# Mutating a nanobody against an RHS repeat domain-containing protein

Target, from the RHS repeat domain-containing protein of Rosenbergiella epipactidis: RYRSASNELNHFEYDAVGQLTTTRNGQGEVITREWDSRGRMIGLRNPNQQRYQFIWGADSQLIAQVGLDGVTTRHYYDAAGRARAQTFAHDH

Starting nanobody, numbered sequentially like the target: DVQLVESGGGLVQPGGSLRLSCAYSGSTFFISSVDWYRQAPGKERELVAGITRDLIYLADSTNYADSVKGRFTISRDSAKNTVYLQMNSLKPEDTAVYYCNARTRLFRLRYDYWGQGTQVTVSS

The predicted pose of the binder on its target:
Amino acid sequence: RYRSASNELNHFEYDAVGQLTTTRNGQGEVITREWDSRGRMIGLRNPNQQRYQFIWGADSQLIAQVGLDGVTTRHYYDAAGRARAQTFAHDH
Amino acid sequence: DVQLVESGGGLVQPGGSLRLSCAYSGSTFFISSVDWYRQAPGKERELVAGITRDLIYLADSTNYADSVKGRFTISRDSAKNTVYLQMNSLKPEDTAVYYCNARTRLFRLRYDYWGQGTQVTVSS
Repeated sequence: RYRSASNELNHFEYDAVGQLTTTRNGQGEVITREWDSRGRMIGLRNPNQQRYQFIWGADSQLIAQVGLDGVTTRHYYDAAGRARAQTFAHDH
Repeated sequence: DVQLVESGGGLVQPGGSLRLSCAYSGSTFFISSVDWYRQAPGKERELVAGITRDLIYLADSTNYADSVKGRFTISRDSAKNTVYLQMNSLKPEDTAVYYCNARTRLFRLRYDYWGQGTQVTVSS
């Protein structure tokens, strides 16, 4: 926890291994985060109550995030490692 | 992916005001910054104003080109997925096509998106 020069307060919480699990700013906005045993983020809740799940490949490349309503963004990598994203509407 | 739609441009007299909107849709939470650029005929595209959100501190910061400080204000309405550029005390020198640019940051991933632009003309 610290106080900014603008009198804003930021609050941080961490898990047992020091990974950031909660951020709250001086305006009461909150982000929460979940981590797997390898230290990769697998979940996030934003201040607007939207939740995302993150799906990681075996090489620790991000392959997708999935929102609460099932909207999925997938990430595709070319041979040079450049990424592009494609968002899919809710599955049937 | 992210789509951007600019609006609010038009013709205005010197000293007048306009408010530009940049509405973004798609995978929008991970947008870390939205910037306004402008390009006048025969000139290079230049940064006008930007707004950046730090997802660790949940704080917005803004920046402005010196030529617009005190006259232009950038703001964000996260509930509407829209960034505004309020332009006051407009001068003929502000005549340009204005573009919004959104950048995402998601772990190591970086994506960059541009709108089609909206014309602002300041003339008597």

Every structure here is a model, and every binding outcome is a prediction drawn from it rather than a measurement.

## Trial 1: S27V+R53K+L55E

Q: How does the starting nanobody respond to S27V+R53K+L55E?

A: Predicted binding is weaker, and no reliable pose emerges. In the incumbent, the best design so far, CDR2's R53 forms a salt bridge with target E29, L55 packs against target I31, and CDR1's S27 only grazes the surface. Lysine keeps the charge, but glutamate may suit the hydrophobic I31 poorly.

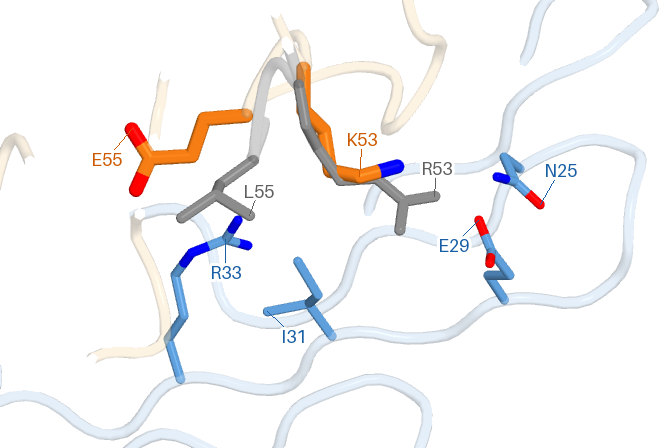
L55E and R53K beside target N25, E29, I31 and R33, with old side chains gray, new ones orange and target residues blue. Throughout, dashed lines are the polar contacts of just the one model drawn; the text counts only contacts that most of the models share.

## Trial 2: F30Y+F107I

Q: What follows from replacing two phenylalanines with F30Y+F107I?

A: The pair is expected to reduce affinity greatly. CDR1's F30 rests on target Y52, F54 and Q65, while CDR3's F107 covers target M41, F54, W56 and L62. The variant has no trustworthy pose, but an added hydroxyl or a lost ring could spoil this largely nonpolar packing.

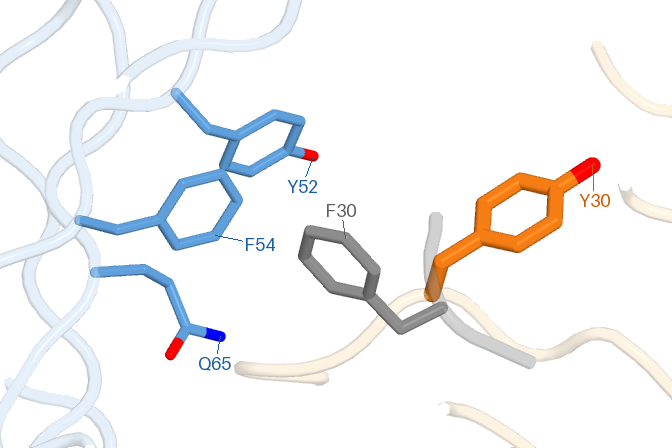
F30Y near target Y52, F54 and Q65, overlaid on the incumbent's pose.

## Trial 3: R53G+I56L+Y57K+F107Y

Q: Does R53G+I56L+Y57K+F107Y help or hurt?

A: The calculation strongly disfavors it and finds no convincing pose. Glycine cannot keep the salt bridge to target E29, and lysine replaces a ring that lay on target F12. Binder I56 bonded to target T23 through its backbone, which leucine retains, while F107Y brings a polar group to a hydrophobic patch.

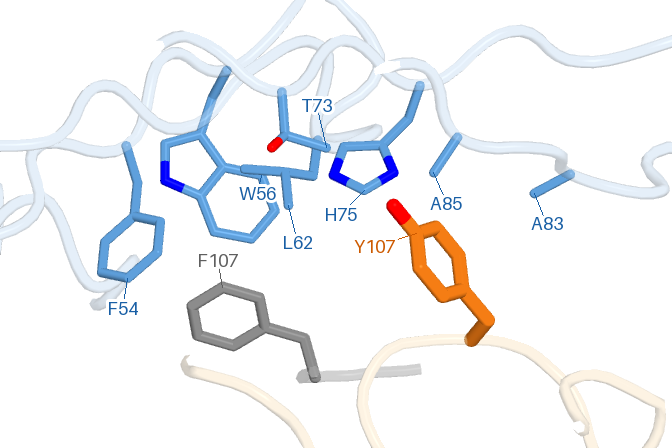
F107Y overlaid on the incumbent's pose, with target residues including F54, W56 and L62.

## Trial 4: F29W+Y111E

Q: How does F29W+Y111E, spanning CDR1 and CDR3, fare?

A: Predicted binding is much weaker, with the placement uncertain. Binder F29 lay against target L44, N46 and Y52, where tryptophan needs more room. Binder Y111 hydrogen-bonded to target H75 and the R84 backbone while packing along A83 to A85, a surface glutamate would probably cover poorly.

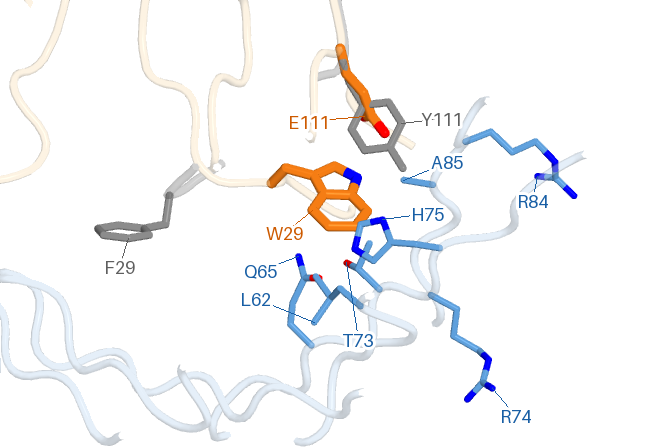
F29W and Y111E overlaid on the incumbent's pose, with target residues including Q65, H75, R84 and A85.

## Trial 5: F30H+I56Q+F107M+L109V

Q: What does F30H+I56Q+F107M+L109V do across the three loops?

A: A large drop in affinity is expected, and no pose is dependable. Both phenylalanines flanking target F54 are replaced, and position 56 turns polar. Valine also shortens binder L109, which reached target L62, H75 and Y77, so lost packing is a plausible cause.

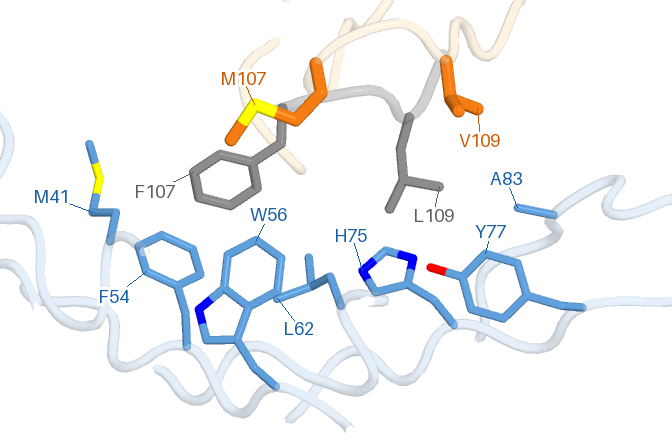
F107M and L109V overlaid on the incumbent's pose, near target M41, F54, W56, L62, H75 and Y77.

## Trial 6: F107I+Y111E

Q: What if the changes stay within CDR3, as F107I+Y111E?

A: This pair is heavily disfavored by the calculation, leaving no clear pose. It removes the rings that sat on target W56 and H75. Each mutation has appeared before with a different partner, so both are suspect, though neither is tested alone.

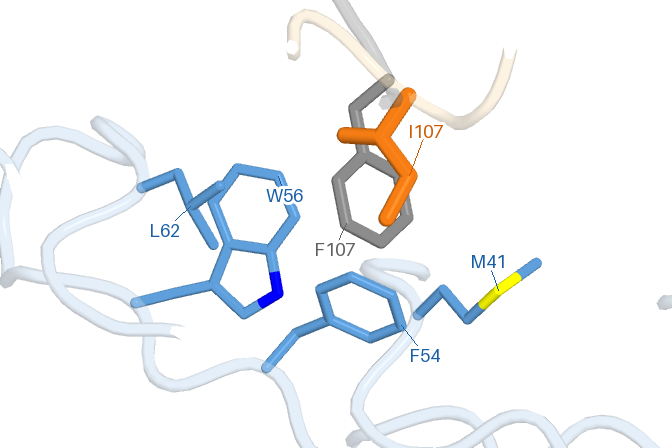
F107I with target M41, F54, W56 and L62.

## Trial 7: I56D+L106I

Q: Where does I56D+L106I leave the design?

A: Predicted binding is stronger, and this becomes the incumbent. Binder D56 trades the backbone hydrogen bond to target T23 for a salt bridge with target R33. Binder I106 only brushes target L62, Q65 and H75, where leucine packed on F54 and L62, and binder L55 loses its contacts. The charge pairing may explain the gain, but it is not isolated.

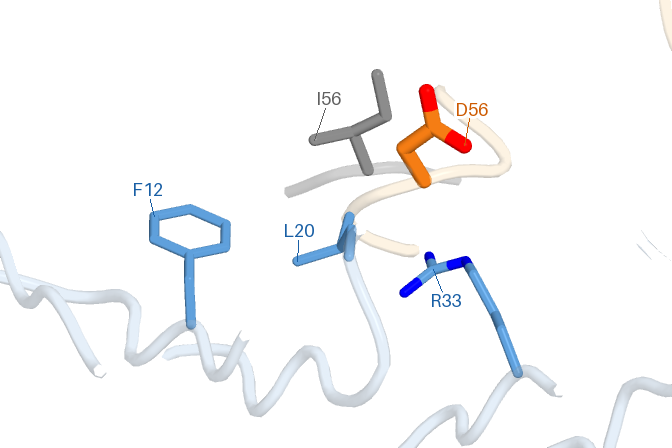
I56D with target F12, L20 and R33.

## Trial 8: F29S+Y57I+R108N

Q: On this background, what comes of F29S+Y57I+R108N?

A: The set is expected to enhance affinity and is carried forward. Binder S29 gives up broader packing but hydrogen-bonds to target Y52. Binder I57 packs on target N10, F12 and T23 and makes a backbone bond to N25, whereas tyrosine packed only on F12. Position 108 makes no lasting contact either way.

Smaller side chains may let the loops settle differently: binder S27 now bonds to target T87, and F30 reaches target L44. Binder D56 exchanges its salt bridge for a backbone bond to target R33, so that bridge appears dispensable.

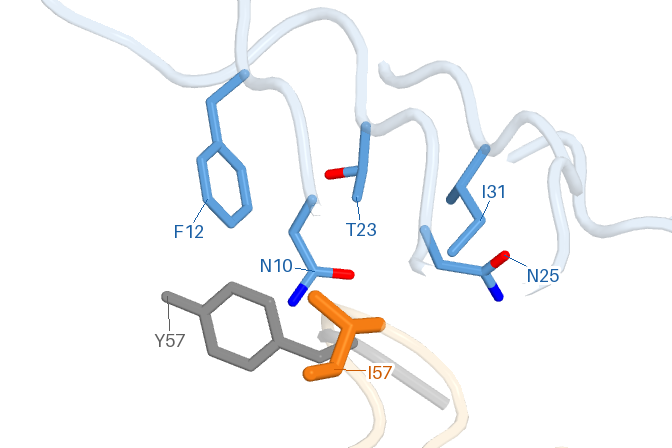
Y57I with target N10, F12, T23, N25 and I31.

## Trial 9: V34I+L55A

Q: What is the effect of V34I+L55A?

A: Predicted binding is essentially unchanged, so the incumbent stays. Neither binder position held a stable contact beforehand. A55 now skims target I31 and R33, and D56 picks up packing on target L20, apparently to little effect.

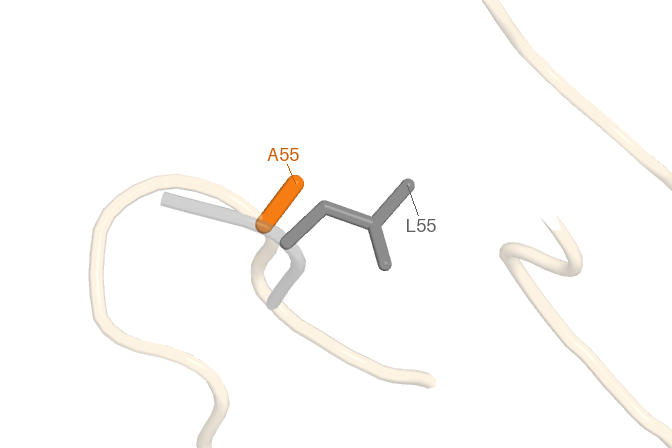
L55A, with no target residue near enough to draw.

## Trial 10: S29G+F30G+I106L

Q: How is S29G+F30G+I106L received?

A: The calculation disfavors it by a wide margin and cannot place it reliably. Glycines remove the binder's hydroxyl bonded to target Y52 and its ring on target L44, Y52, F54 and Q65, and may loosen CDR1. The reversion at 106 alters an isoleucine that by now packs on target F54, L62 and Q65.

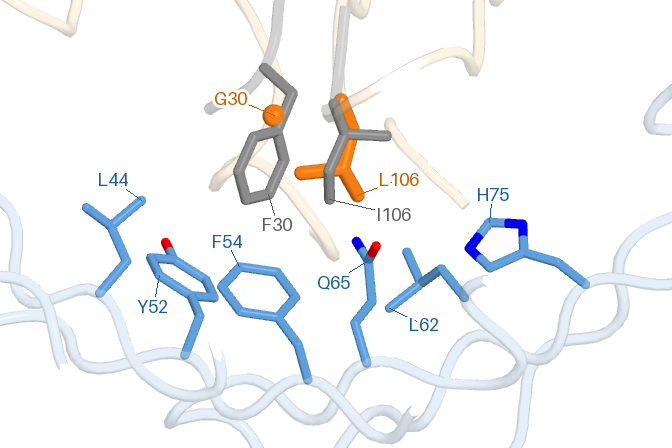
I106L and F30G with target L44, Y52, F54, L62, Q65 and H75.

## Trial 11: I57H+L58W+F107L+L109W

Q: What happens when I57H+L58W+F107L+L109W redistributes the rings?

A: Affinity is expected to fall sharply, with no credible pose. Tryptophans replace the binder's L58, on target I31 and P47, and L109, on target L62, H75 and Y77. Histidine displaces the isoleucine on target F12, and position 107 loses its ring. Shape may matter as much as hydrophobicity.

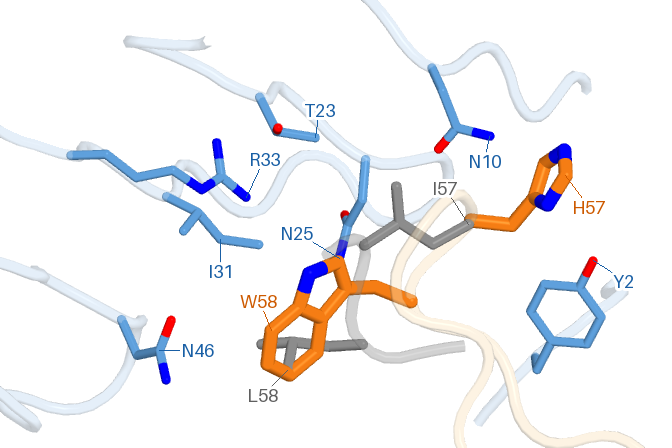
L58W and I57H overlaid on the incumbent's pose, near target residues including N10, T23, N25 and I31.

## Trial 12: F30H+I57L+L58M+Y111Q

Q: How does F30H+I57L+L58M+Y111Q compare with the incumbent?

A: Predicted binding is far weaker, and the pose is unresolved. The CDR2 mutations reshape nonpolar side chains on target F12 and I31. The others put more polar groups against target F54 and A83 to A85, which could be the greater cost.

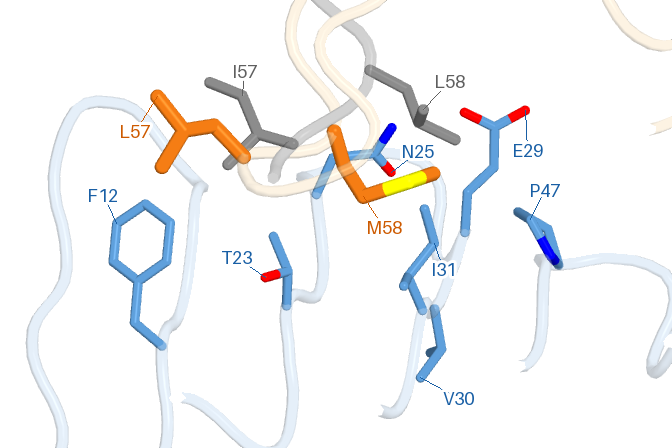
I57L and L58M with target residues including F12, T23, I31 and P47.

## Trial 13: S29R+I57L+L109N

Q: What does the calculation make of S29R+I57L+L109N?

A: It is strongly disfavored and yields no firm pose. A long, charged arginine replaces the serine bonded to target Y52, and leucine moves the branch point beside target T23. Asparagine at 109 is probably a poor substitute for leucine against target L62 and Y77.

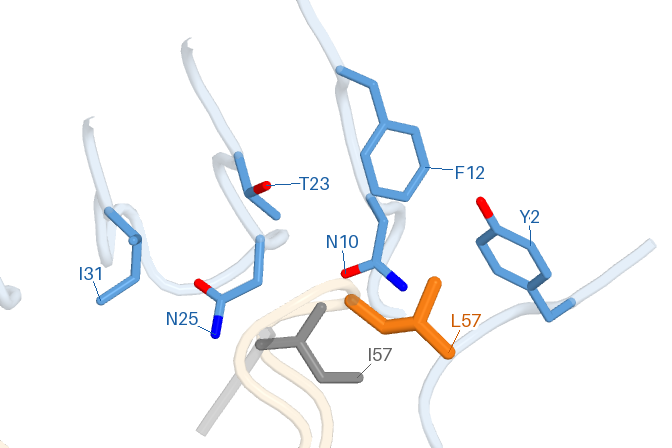
I57L with target Y2, N10, F12, T23, N25 and I31.

## Trial 14: S27D+S29G+Y111H+Y113F

Q: What results from S27D+S29G+Y111H+Y113F?

A: A steep loss of affinity is predicted, and the nanobody shifts. Binder D27 leaves target T87 to bond with Y52, while G29 bonds through its backbone to target Q50. Binder H111 loses tyrosine's hold on target H75 and A83 to A85, and F113 loses a faint touch on A85. Binder I57 also lets go of target N10, T23 and N25. New polar contacts, including binder R53's restored bridge to target E29, apparently cannot compensate.

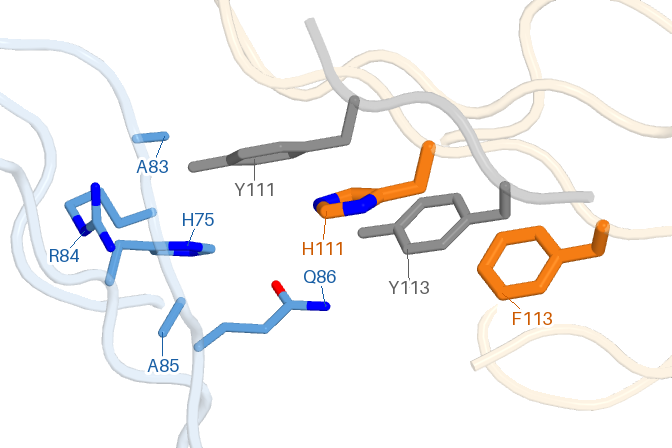
Y111H and Y113F with target H75, A83, R84, A85 and Q86.

## Trial 15: S29F+D56I+I57Y+I106L

Q: What if S29F+D56I+I57Y+I106L restores these starting residues?

A: Predicted binding becomes much weaker. Binder F29 packs broadly again, I56 bonds to target T23 instead of R33, Y57 keeps only target F12, and L106 loses target Q65. The R53 bridge to target E29 returns, but the S27 bond to target T87 disappears. Only R108N still differs from the start, suggesting that it cannot deliver the earlier gains alone.

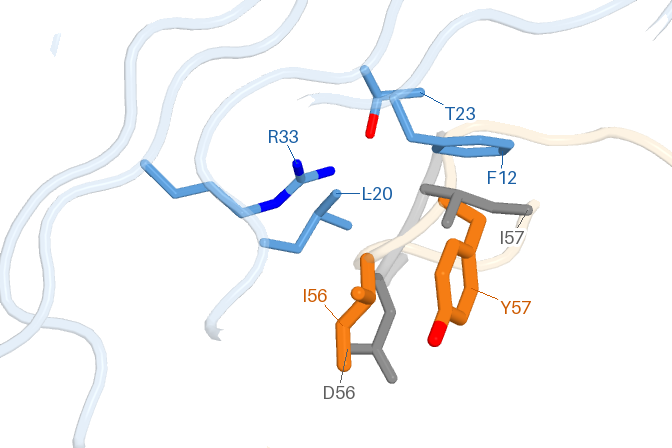
I57Y and D56I near target F12, L20, T23 and R33, with the incumbent overlaid on the new pose.

## Trial 16: L55A+I57V+T104V+R110S

Q: How does L55A+I57V+T104V+R110S turn out?

A: The calculation favors it, making it the incumbent. Binder V57 keeps isoleucine's packing on target N10, F12 and T23 and the backbone bond to N25. Binder A55 just grazes target R33, and positions 104 and 110 have no persistent contact before or after. The contacts do not explain the gain.

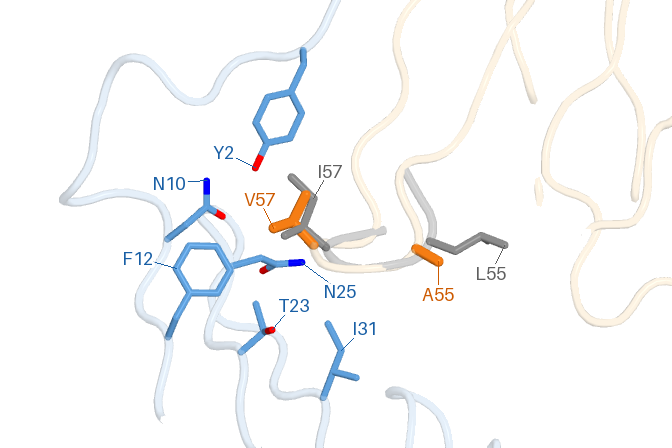
I57V and L55A with target Y2, N10, F12, T23, N25 and I31.

## Trial 17: F30L+F107N

Q: What does F30L+F107N do to the updated design?

A: It is expected to reduce affinity severely, and no reliable pose remains. Leucine stays nonpolar but lacks the flat face that met target Y52 and F54. Asparagine is small and polar for the patch around target M41, W56 and L62.

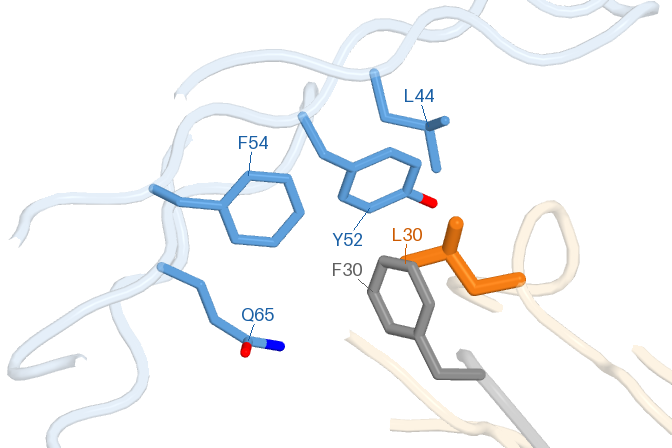
F30L with target L44, Y52, F54 and Q65.

## Trial 18: S29T+D56E+L109F+Y111F

Q: How do the chemically similar swaps S29T+D56E+L109F+Y111F fare?

A: Predicted binding is far weaker, with no settled pose. Threonine adds bulk beside target Y52, and glutamate lengthens a residue whose backbone bonds to target T23 and R33. Position 109 grows against target Y77, while position 111 loses the hydroxyl available to target H75. Any of these could disturb a close fit.

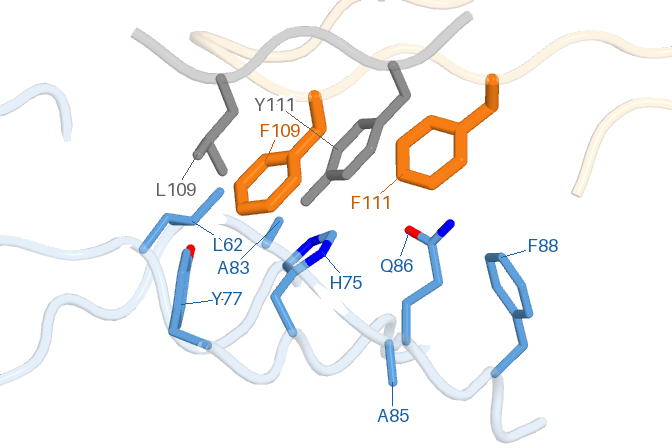
L109F and Y111F with target residues including L62, H75, Y77, A83 and A85.

## What this target wants from a binder

The best design, from trial 16, carries F29S+L55A+I56D+Y57V+T104V+L106I+R108N+R110S: DVQLVESGGGLVQPGGSLRLSCAYSGSTSFISSVDWYRQAPGKERELVAGITRDADVLADSTNYADSVKGRFTISRDSAKNTVYLQMNSLKPEDTAVYYCNARVRIFNLSYDYWGQGTQVTVSS

Its predicted binding is far stronger than the start's, with moderate confidence in the modeled interface.

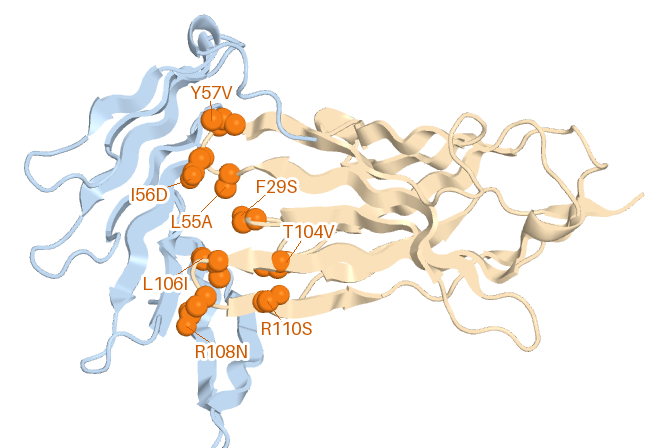
The final complex, with the target pale blue, the binder pale orange and side chains that differ from the start as orange spheres.

The predictions favor a hydrophobic center, with binder F30 and F107 on the patch around target F54, and I106 and L109 against target L62. Binder Y111 supplies packing and a hydrogen bond at target H75. Every variant altering positions 30, 107, 109 or 111 is heavily disfavored, although each carries other mutations too.

Around that center, the predictions favor compact side chains: serines at binder positions 27 and 29 for target T87 and Y52, aspartate at 56 near target R33, valine or isoleucine at 57 on target F12 and T23, and leucine at 58 on target I31 and P47. They argue against removing the central rings, making that packing polar, adding bulk at 29 or 57, or giving up packing for a salt bridge to target E29.